The binder covers a patch of strands and loops on a DUF4232 domain-containing protein from Streptomyces. Exposed hydrophobic side chains lie at its middle, with backbone groups and charged residues, many acidic, around them.

Target sequence: MRFARLLTTAALSGAAVLATAAVPAQAAPQADRGPVRALCSTANADFTVRNVSRPINHQLITVTNTGSEPCNLLKAPLLGFDDDTYVGARAIEESAPQAVVTLKPGESGYAGLTLSAGDGSGENGRYVRTAHVFLDSGDGSEGGPDSVRLPKGTWIDDSAAVTYWQSNAADALVW

Starting binder: PPIPLREISFYEFVKAFQDYRRDGLSPEMEPFAELFEELSGLRSWITIIDLLREYYQERRAEERQ

This is the structural model for those sequences.
């Protein structure tokens, strides 16, 4: 039957296969799509700080992207403790990651906080209850620091140091 | 020569203040010495950050003119 052969040709028309062609058209990039350029800000981020069993005198700062879009974490968290005038925790510049840390919605980044130097050189130690975390949001000065509760009994001194943001906790805790 | 504030982020400006408190004034931050000294007399980090932000925003607006 001639129409049956046309059915095989119509099947060949793999016209059904043309569904795949529609995919490329659907995938056509929009002019505004480029690399992730949005910076994480405290408005779309949640922070936690927890003790870790190793290394000693360390805490892990976790930031989670609570927004609906990917965002970049730059540099180290800028930290204040309670509401005193302070020198803060120095950024450990050597900890800068090899690639920009990008958080998809719901993903987390990490920074390691050394509360005191292991050689006992720190001075002016005190108990603190709150960290104020400031992100580099470019010139977005609207993002103020966000406050996060520290683990009970946190003792910090002026030898404190903090890593750059890392994409995983292990890299944050080797400093 | 002094660094225009449009060339650094507010984060970098606040960090420069913290570095000033810890290590003293870097040469590139010399134009901000009087500001940093005045702010070092305050007792509230939250107040210091708010004043740094206000100063930064005002100076960046002036640099655009």
């Amino acid at each position: 039957m001639r129409f049956a052969r046309l059915l095989t040709t119509a099947a060949l028309s793999g016209a059904a296969v043309l569904a795949t062609a529609a995919v490329p058209a659907q995938a056509a990039p929009q002019a505004d799509r480029g690399p992730v350029r949005a910076l994480c800000s405290t408005a779309n981020a949640d922070f936690t700080v927890r003790n870790v069993s190793r290394p000693i005198n360390h805490q892990l700062i976790t930031v989670t992207n609570t927004g609906s879009e990917p965002c970049n974490l730059l540099k180290a968290p800028l930290l204040g403790f309670d509401d005193d005038t302070y020198v803060g925790a120095r950024a450990i510049e050597e900890s800068a990651p090899q690639a920009v840390v990008t958080l998809k919605p719901g993903e987390s980044g990490y920074a390691g906080l050394t509360l005191s130097a292991g050689d006992g050189s720190g001075e002016n130690g005190r108990y603190v209850r709150t960290a104020h975390v400031f992100l580099d949001s470019g010139d977005g000065s609207e993002g103020g620091p966000d406050s996060v509760r520290l683990p009970k009994g946190t003792w910090i001194d002026d030898s404190a140091a903090v890593t750059y943001w890392q994409s995983n906790a292990a890299d944050a805790l080797v400093w | 020569p002094p660094i225009p504030l449009r060339e650094i982020s507010f984060y970098e400006f606040v960090k420069a203040f913290q570095d000033y408190r810890r290590d003293g004034l870097s040469p590139e931050m010399e134009p901000f010495a009087e500001l940093f000294e005045e702010l070092s007399g305050l007792r509230s980090w939250i107040t210091i950050i708010d004043l740094l932000r206000e100063y930064y925003q005002e100076r960046r607006a002036e640099e655009r003119q």

The binder's first helix lays Y11, V14 and K15 against target L78, while its third helix brings W45 to target G80 and H132. Every change below is to the binder, and residues numbered above 65 always belong to the target. All structures and outcomes are computed predictions, with no experiment behind them.

## Design 1: K15H, R22E

K15 packs against L78 and pairs with E93, while R22 hydrogen-bonds to the V87 backbone beside the like-charged R90. With both changed, the modelled interface deteriorates. E22 and binder D23 form salt bridges with R90, but the links to E93 and V87 disappear, apparently outweighing the gain. The starting binder remains the current lead.

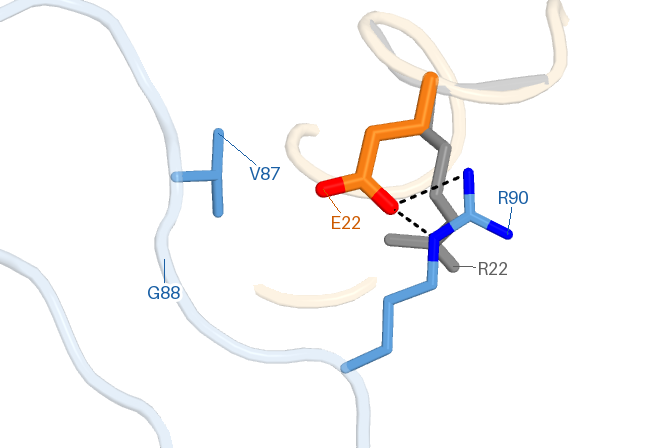
R22E near target V87, G88 and R90, with the old side chain gray, the new one orange and target residues blue. Dashes in these pictures mark polar contacts in a single prediction; the discussion ignores those that don't recur across predictions.

## Design 2: R43E, I48M

R43 only grazes D83 and D84, and I48 hardly reaches T85. The pair of changes is predicted to boost binding, and this design becomes the current lead. In a shifted pose, M48 packs against T85, and binder F10 and R53 meet E142. Methionine's reach may help, though its effect cannot be separated from that of the still peripheral E43.

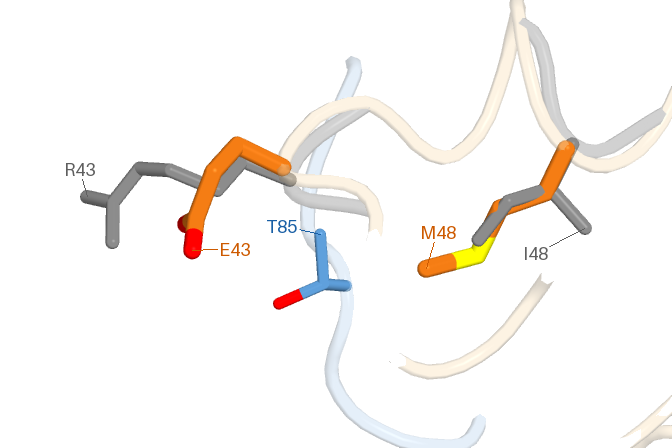
R43E and I48M with target T85.

## Design 3: R21K, D23G, W45F, E58R

R21 hydrogen-bonds to the T85 backbone, D23 pairs with R90, W45 rests against G80, D83, H132 and F134, and E58 has no lasting contact. The modelled interface improves, and all four changes are carried into the current lead.

K21 keeps its bond and adds packing against V87, F45 retains the tryptophan's contacts, and G23 and R58 stay clear of the target. As the pose shifts, binder I46 reaches H132 and R53 bonds to the G144 backbone. A closer overall fit is plausible, but no single change can take the credit.

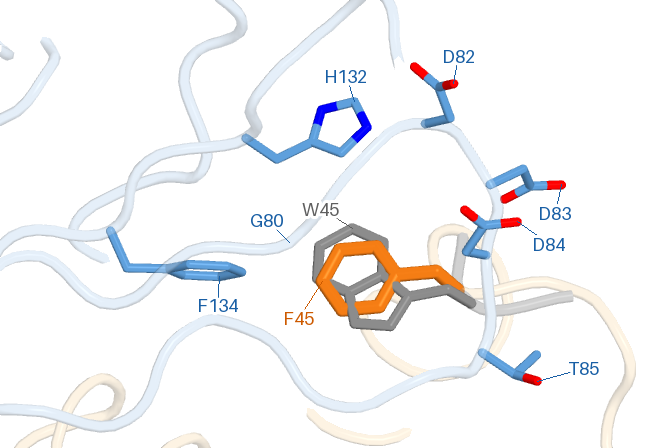
W45F among target G80, D83, H132 and F134.

## Design 4: L42W, S44N

In the loop before the third helix, L42 brushes T85 and S44 hydrogen-bonds to D83. Here the modelled interface deteriorates sharply. N44 keeps that bond, yet binder S9 loses its bond to D136 and K21 its bond to T85. The bulkier loop may disturb how the binder sits.

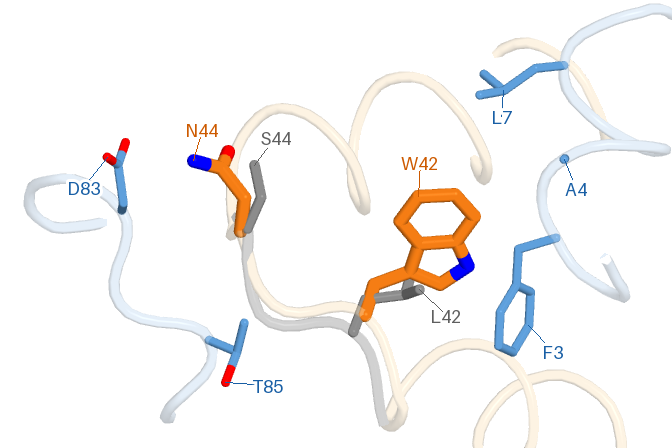
S44N and L42W with target D83 and T85.

## Design 5: F10K, E43Q

F10 lightly touches F134 and G144, and E43 skims D83 and T85. Changing them is predicted to diminish binding greatly. K10 packs against F134 and bonds to the G140 backbone, but its neighbours lose out: S9 leaves D136 and G138, and Y11 leaves F134. The new contacts may come at the cost of displacing this segment.

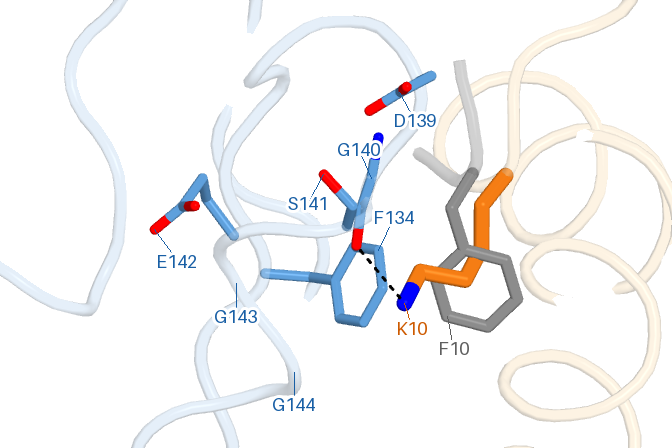
F10K beside target F134, G140 and G144.

## Design 6: F10R, Q18E, I49V, R60Q

Besides the light touch of F10, these changes involve Q18's hydrogen bond to the L79 backbone, I49's packing against F134 and P145, and R60's against D139. A large deterioration of the modelled interface follows. R10 bonds to the G144 backbone, but V49 and Q60 fall out of contact and E18 merely packs against V87. Glutamate lacks glutamine's hydrogen-bond donor, which could explain the lost L79 bond.

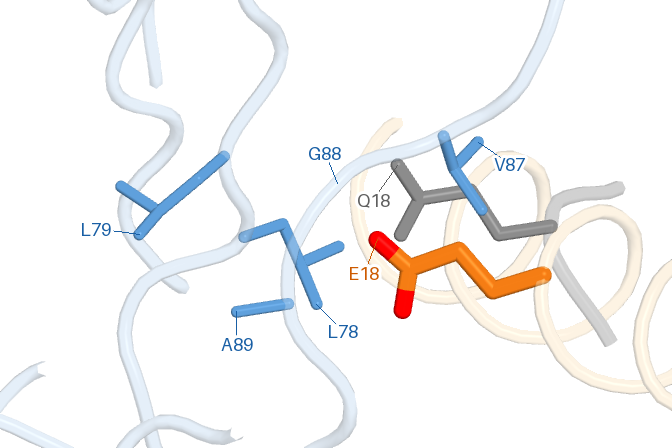
Q18E near target L78, L79 and V87.

## Design 7: R6Y, K21R, L42Q, I49P

R6 and L42 just reach D139 and T85 respectively, K21 holds T85 and V87, and I49 covers F134 and P145. Predicted binding is greatly diminished. The pose moves, R21 trades the T85 bond for a salt bridge with D84, and the other three new residues make no steady contact. Proline may distort the third helix as well as removing hydrophobic packing.

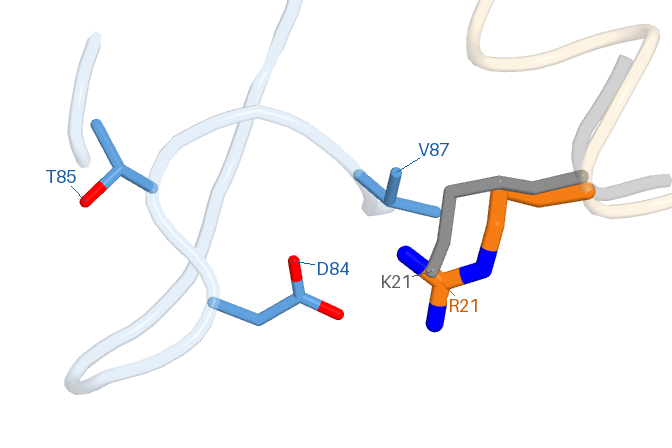
K21R with target D84, T85 and V87.

## Design 8: Y11R, Q18M, L42V, F45W

Y11 spans K75, A76, L78 and F134 through D136, and Q18 bonds to L79. L42 grazes T85, while F45 sits by G80 and H132. The modelled interface deteriorates with this set. R11 preserves much of the tyrosine's role, including a bond to the A76 backbone, but loses K75, and M18 cannot bond to L79. These losses are likely contributors, since V42 and W45 reproduce the earlier contacts.

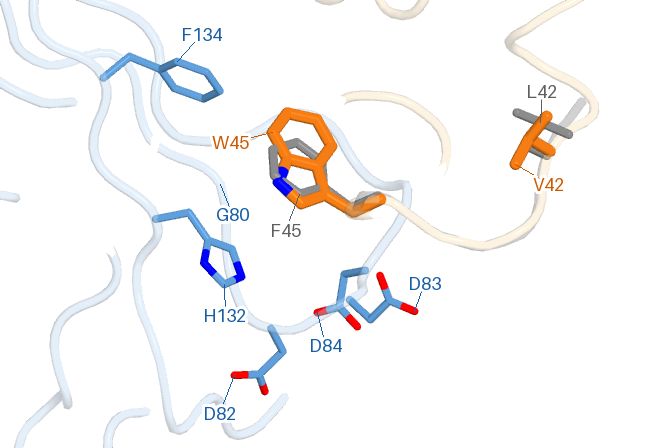
F45W and L42V, with target G80, D83, H132 and F134.

## Design 9: R22N, I49T

In the current lead, R22 lies along V87 and R90 and bonds to the G88 backbone, while I49 meets F134 and P145. These changes are predicted to diminish binding severely, and no reliable placement of the binder emerges. Asparagine may be too short, and threonine too small and polar, for the surfaces involved.

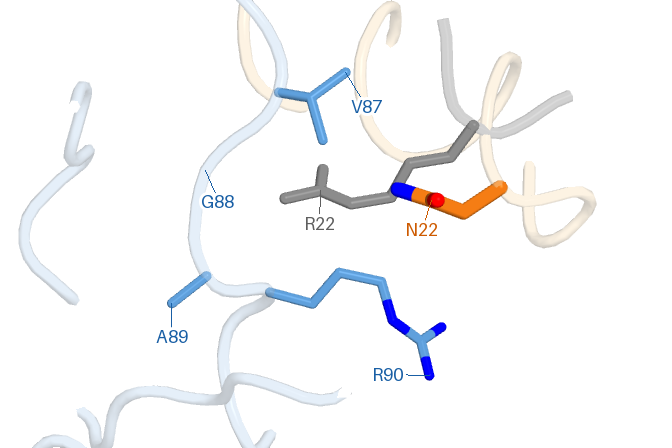
R22N near target V87, G88 and R90.

## Design 10: Q18I, S44K

Q18 and S44 make hydrogen bonds to the L79 backbone and D83, respectively. The modelled interface deteriorates markedly. In an altered pose, I18 packs against L78 and K44 against D83, but both bonds vanish, despite lysine's complementary charge. Well-placed hydrogen bonds seem to count for more here than added packing.

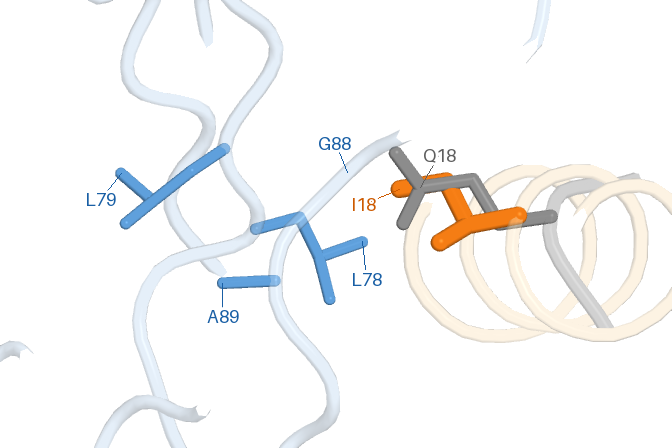
Q18I beside target L78 and L79.

## Design 11: V14K, R60E

V14 nestles against L78 and F134, and R60 rests on D139. Predicted binding diminishes steeply, leaving the binder's position uncertain. Lysine would bring charge onto a hydrophobic patch and glutamate would face an aspartate, so either could be responsible.

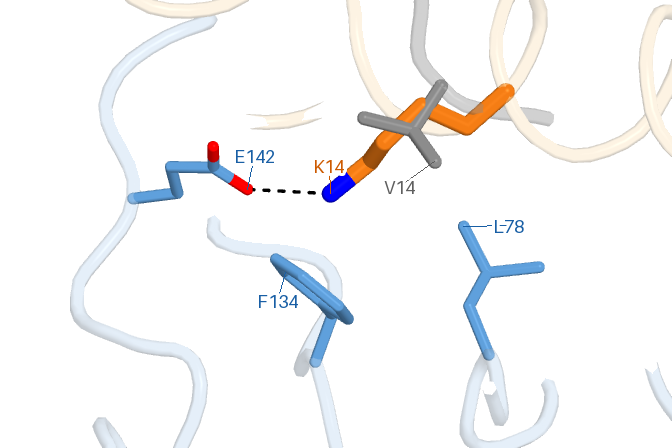
V14K with target L78, F134 and E142.

## Design 12: Y11K, R22K, E43M, R53Y

Y11 covers the L78 and F134 patch, R22 and R53 bond to the backbones of G88 and G144, and E43 is peripheral. The modelled interface deteriorates badly, with no dependable pose. Losing the tyrosine's broad face along with both arginines may remove too much support.

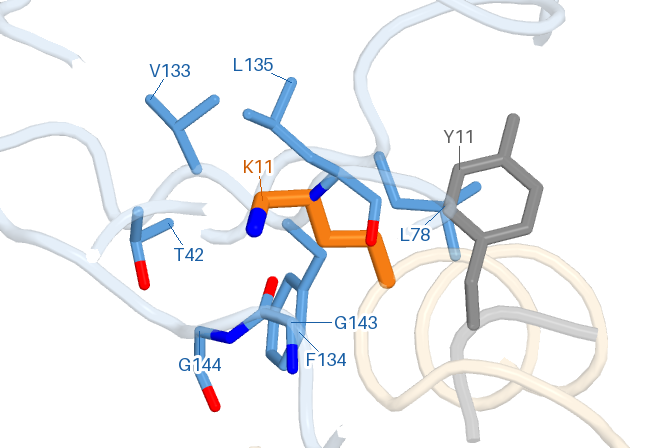
Y11K near target L78, F134 and L135.

## Design 13: E12Y, K21L, E43H, F45H

E12 pairs with K75, K21 bonds to T85, E43 skims the D83 loop, and F45 packs between that loop and H132. The combination is predicted to diminish binding greatly and gives no trustworthy arrangement. Tyrosine cannot supply the salt bridge nor leucine the hydrogen bond, and histidine may be too polar at position 45.

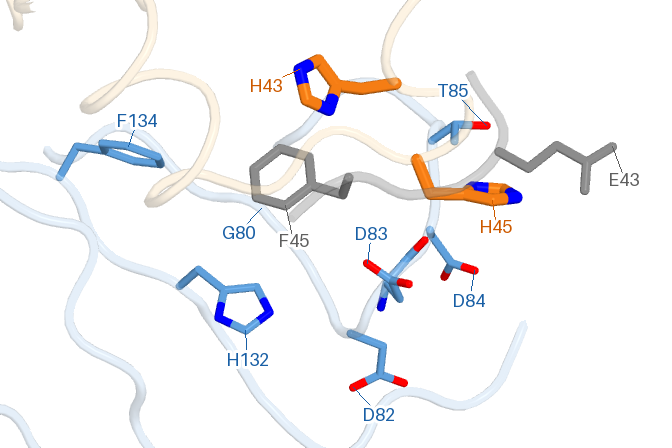
F45H and E43H with target D83, T85, H132 and F134.

## Design 14: F10Y, Y11V, K21F, Q57N

Y11 and K21 hydrogen-bond to the backbones of A76 and T85, whereas F10 touches the target lightly and Q57 has no steady partner. The modelled interface deteriorates so far that the pose is unresolved. Neither valine nor phenylalanine has a side-chain donor to preserve those bonds, a possible cause.

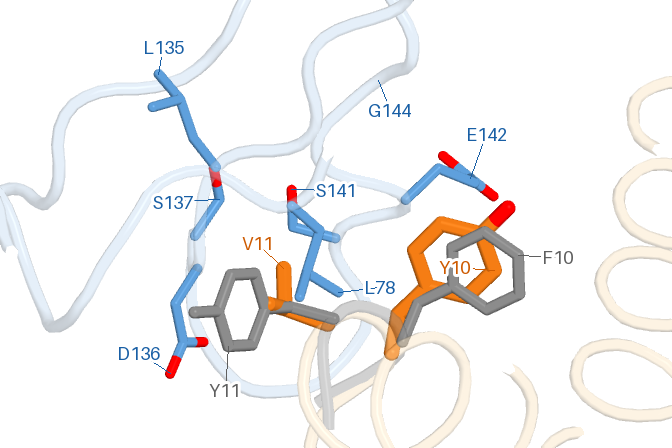
Y11V and F10Y near target L78, L135, D136 and G144.

## Design 15: R6H, E43Y

Both original residues are marginal, R6 near D139 and E43 near D83 and T85. Replacing them is predicted to diminish binding. Y43 gains a backbone-mediated bond to Y86 and H6 makes no lasting contact. The binder shifts, with S9 leaving D136 and Y11 leaving F134, which suggests that edge positions can influence central contacts.

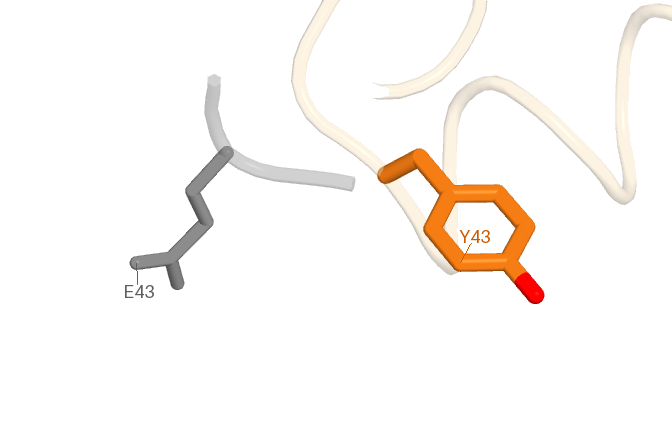
E43Y, with no target residue close enough to be drawn.

## Design 16: Y11F, K21S, R22I, F45L

Y11, K21 and R22 bond to the backbones of A76, T85 and G88, and F45 packs by H132. The result is a severe deterioration of the modelled interface, without a credible pose. Phenylalanine keeps the ring at position 11 but lacks the hydroxyl. Its cost cannot be separated from that of shortening the other three side chains.

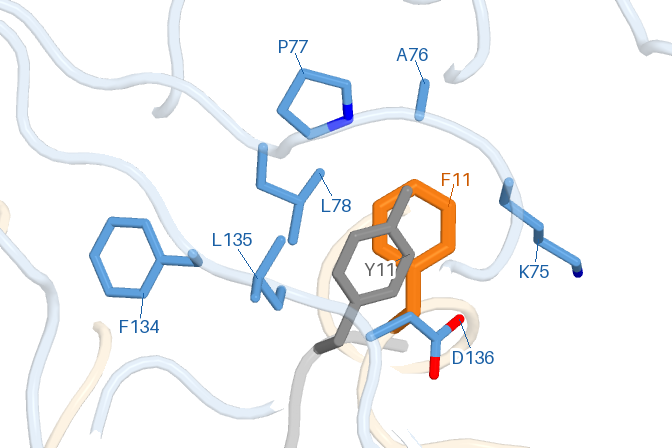
Y11F among target K75, A76, L78, F134 and D136.

## Design 17: V14I, R60H

V14 touches L78 and F134, and R60 reaches D139. With these replacements the modelled interface deteriorates. I14 keeps L78, but both it and binder Y11 lose F134, and H60 falls out of contact. The extra carbon may crowd a snug site, although the loss at D139 could matter too.

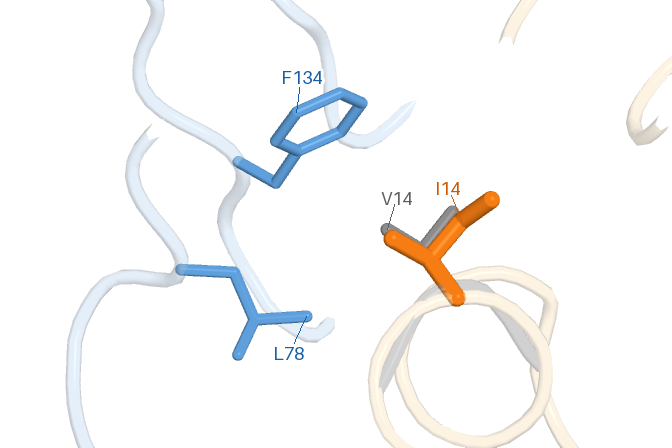
V14I against target L78 and F134.

## What the target asks of a binder

Design 3 is the best overall, with a confidently modelled interface and far stronger predicted binding than the start. It carries R21K, D23G, R43E, W45F, I48M and E58R.

Final binder: PPIPLREISFYEFVKAFQDYKRGGLSPEMEPFAELFEELSGLESFITMIDLLREYYQRRRAEERQ

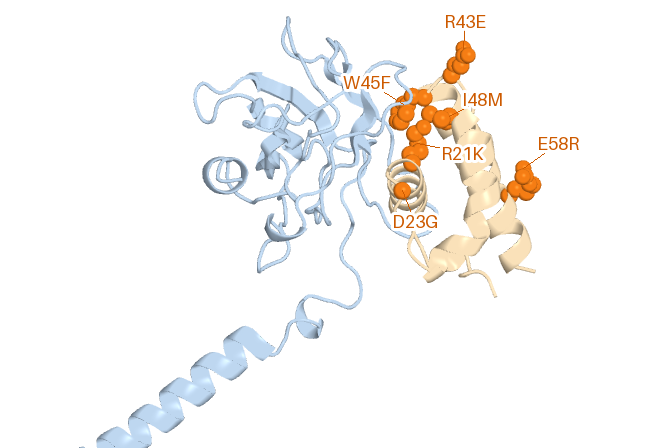
The final complex, with the target pale blue, the binder pale orange and side chains that differ from the start as orange spheres.

Because changes always came in groups, preferences at single positions are inferences. The predictions favor covering target L78, F134 and P145 with binder Y11, a compact V14 and a hydrophobic I49. They also favor an aromatic residue at 45, with methionine at 48 reaching target T85.

Around this core, they favor side chains that hydrogen-bond to the target backbone: Y11, Q18, K21, R22 and R53. Small serines at 9 and 44 suit target D136 and D83, an acid at 12 complements K75, and a long arginine at 60 reaches D139.

The predictions argue against charge at 10 or 14, smaller residues at 49, extra bulk at 42 and 44, and trading backbone hydrogen bonds for packing or a new salt bridge.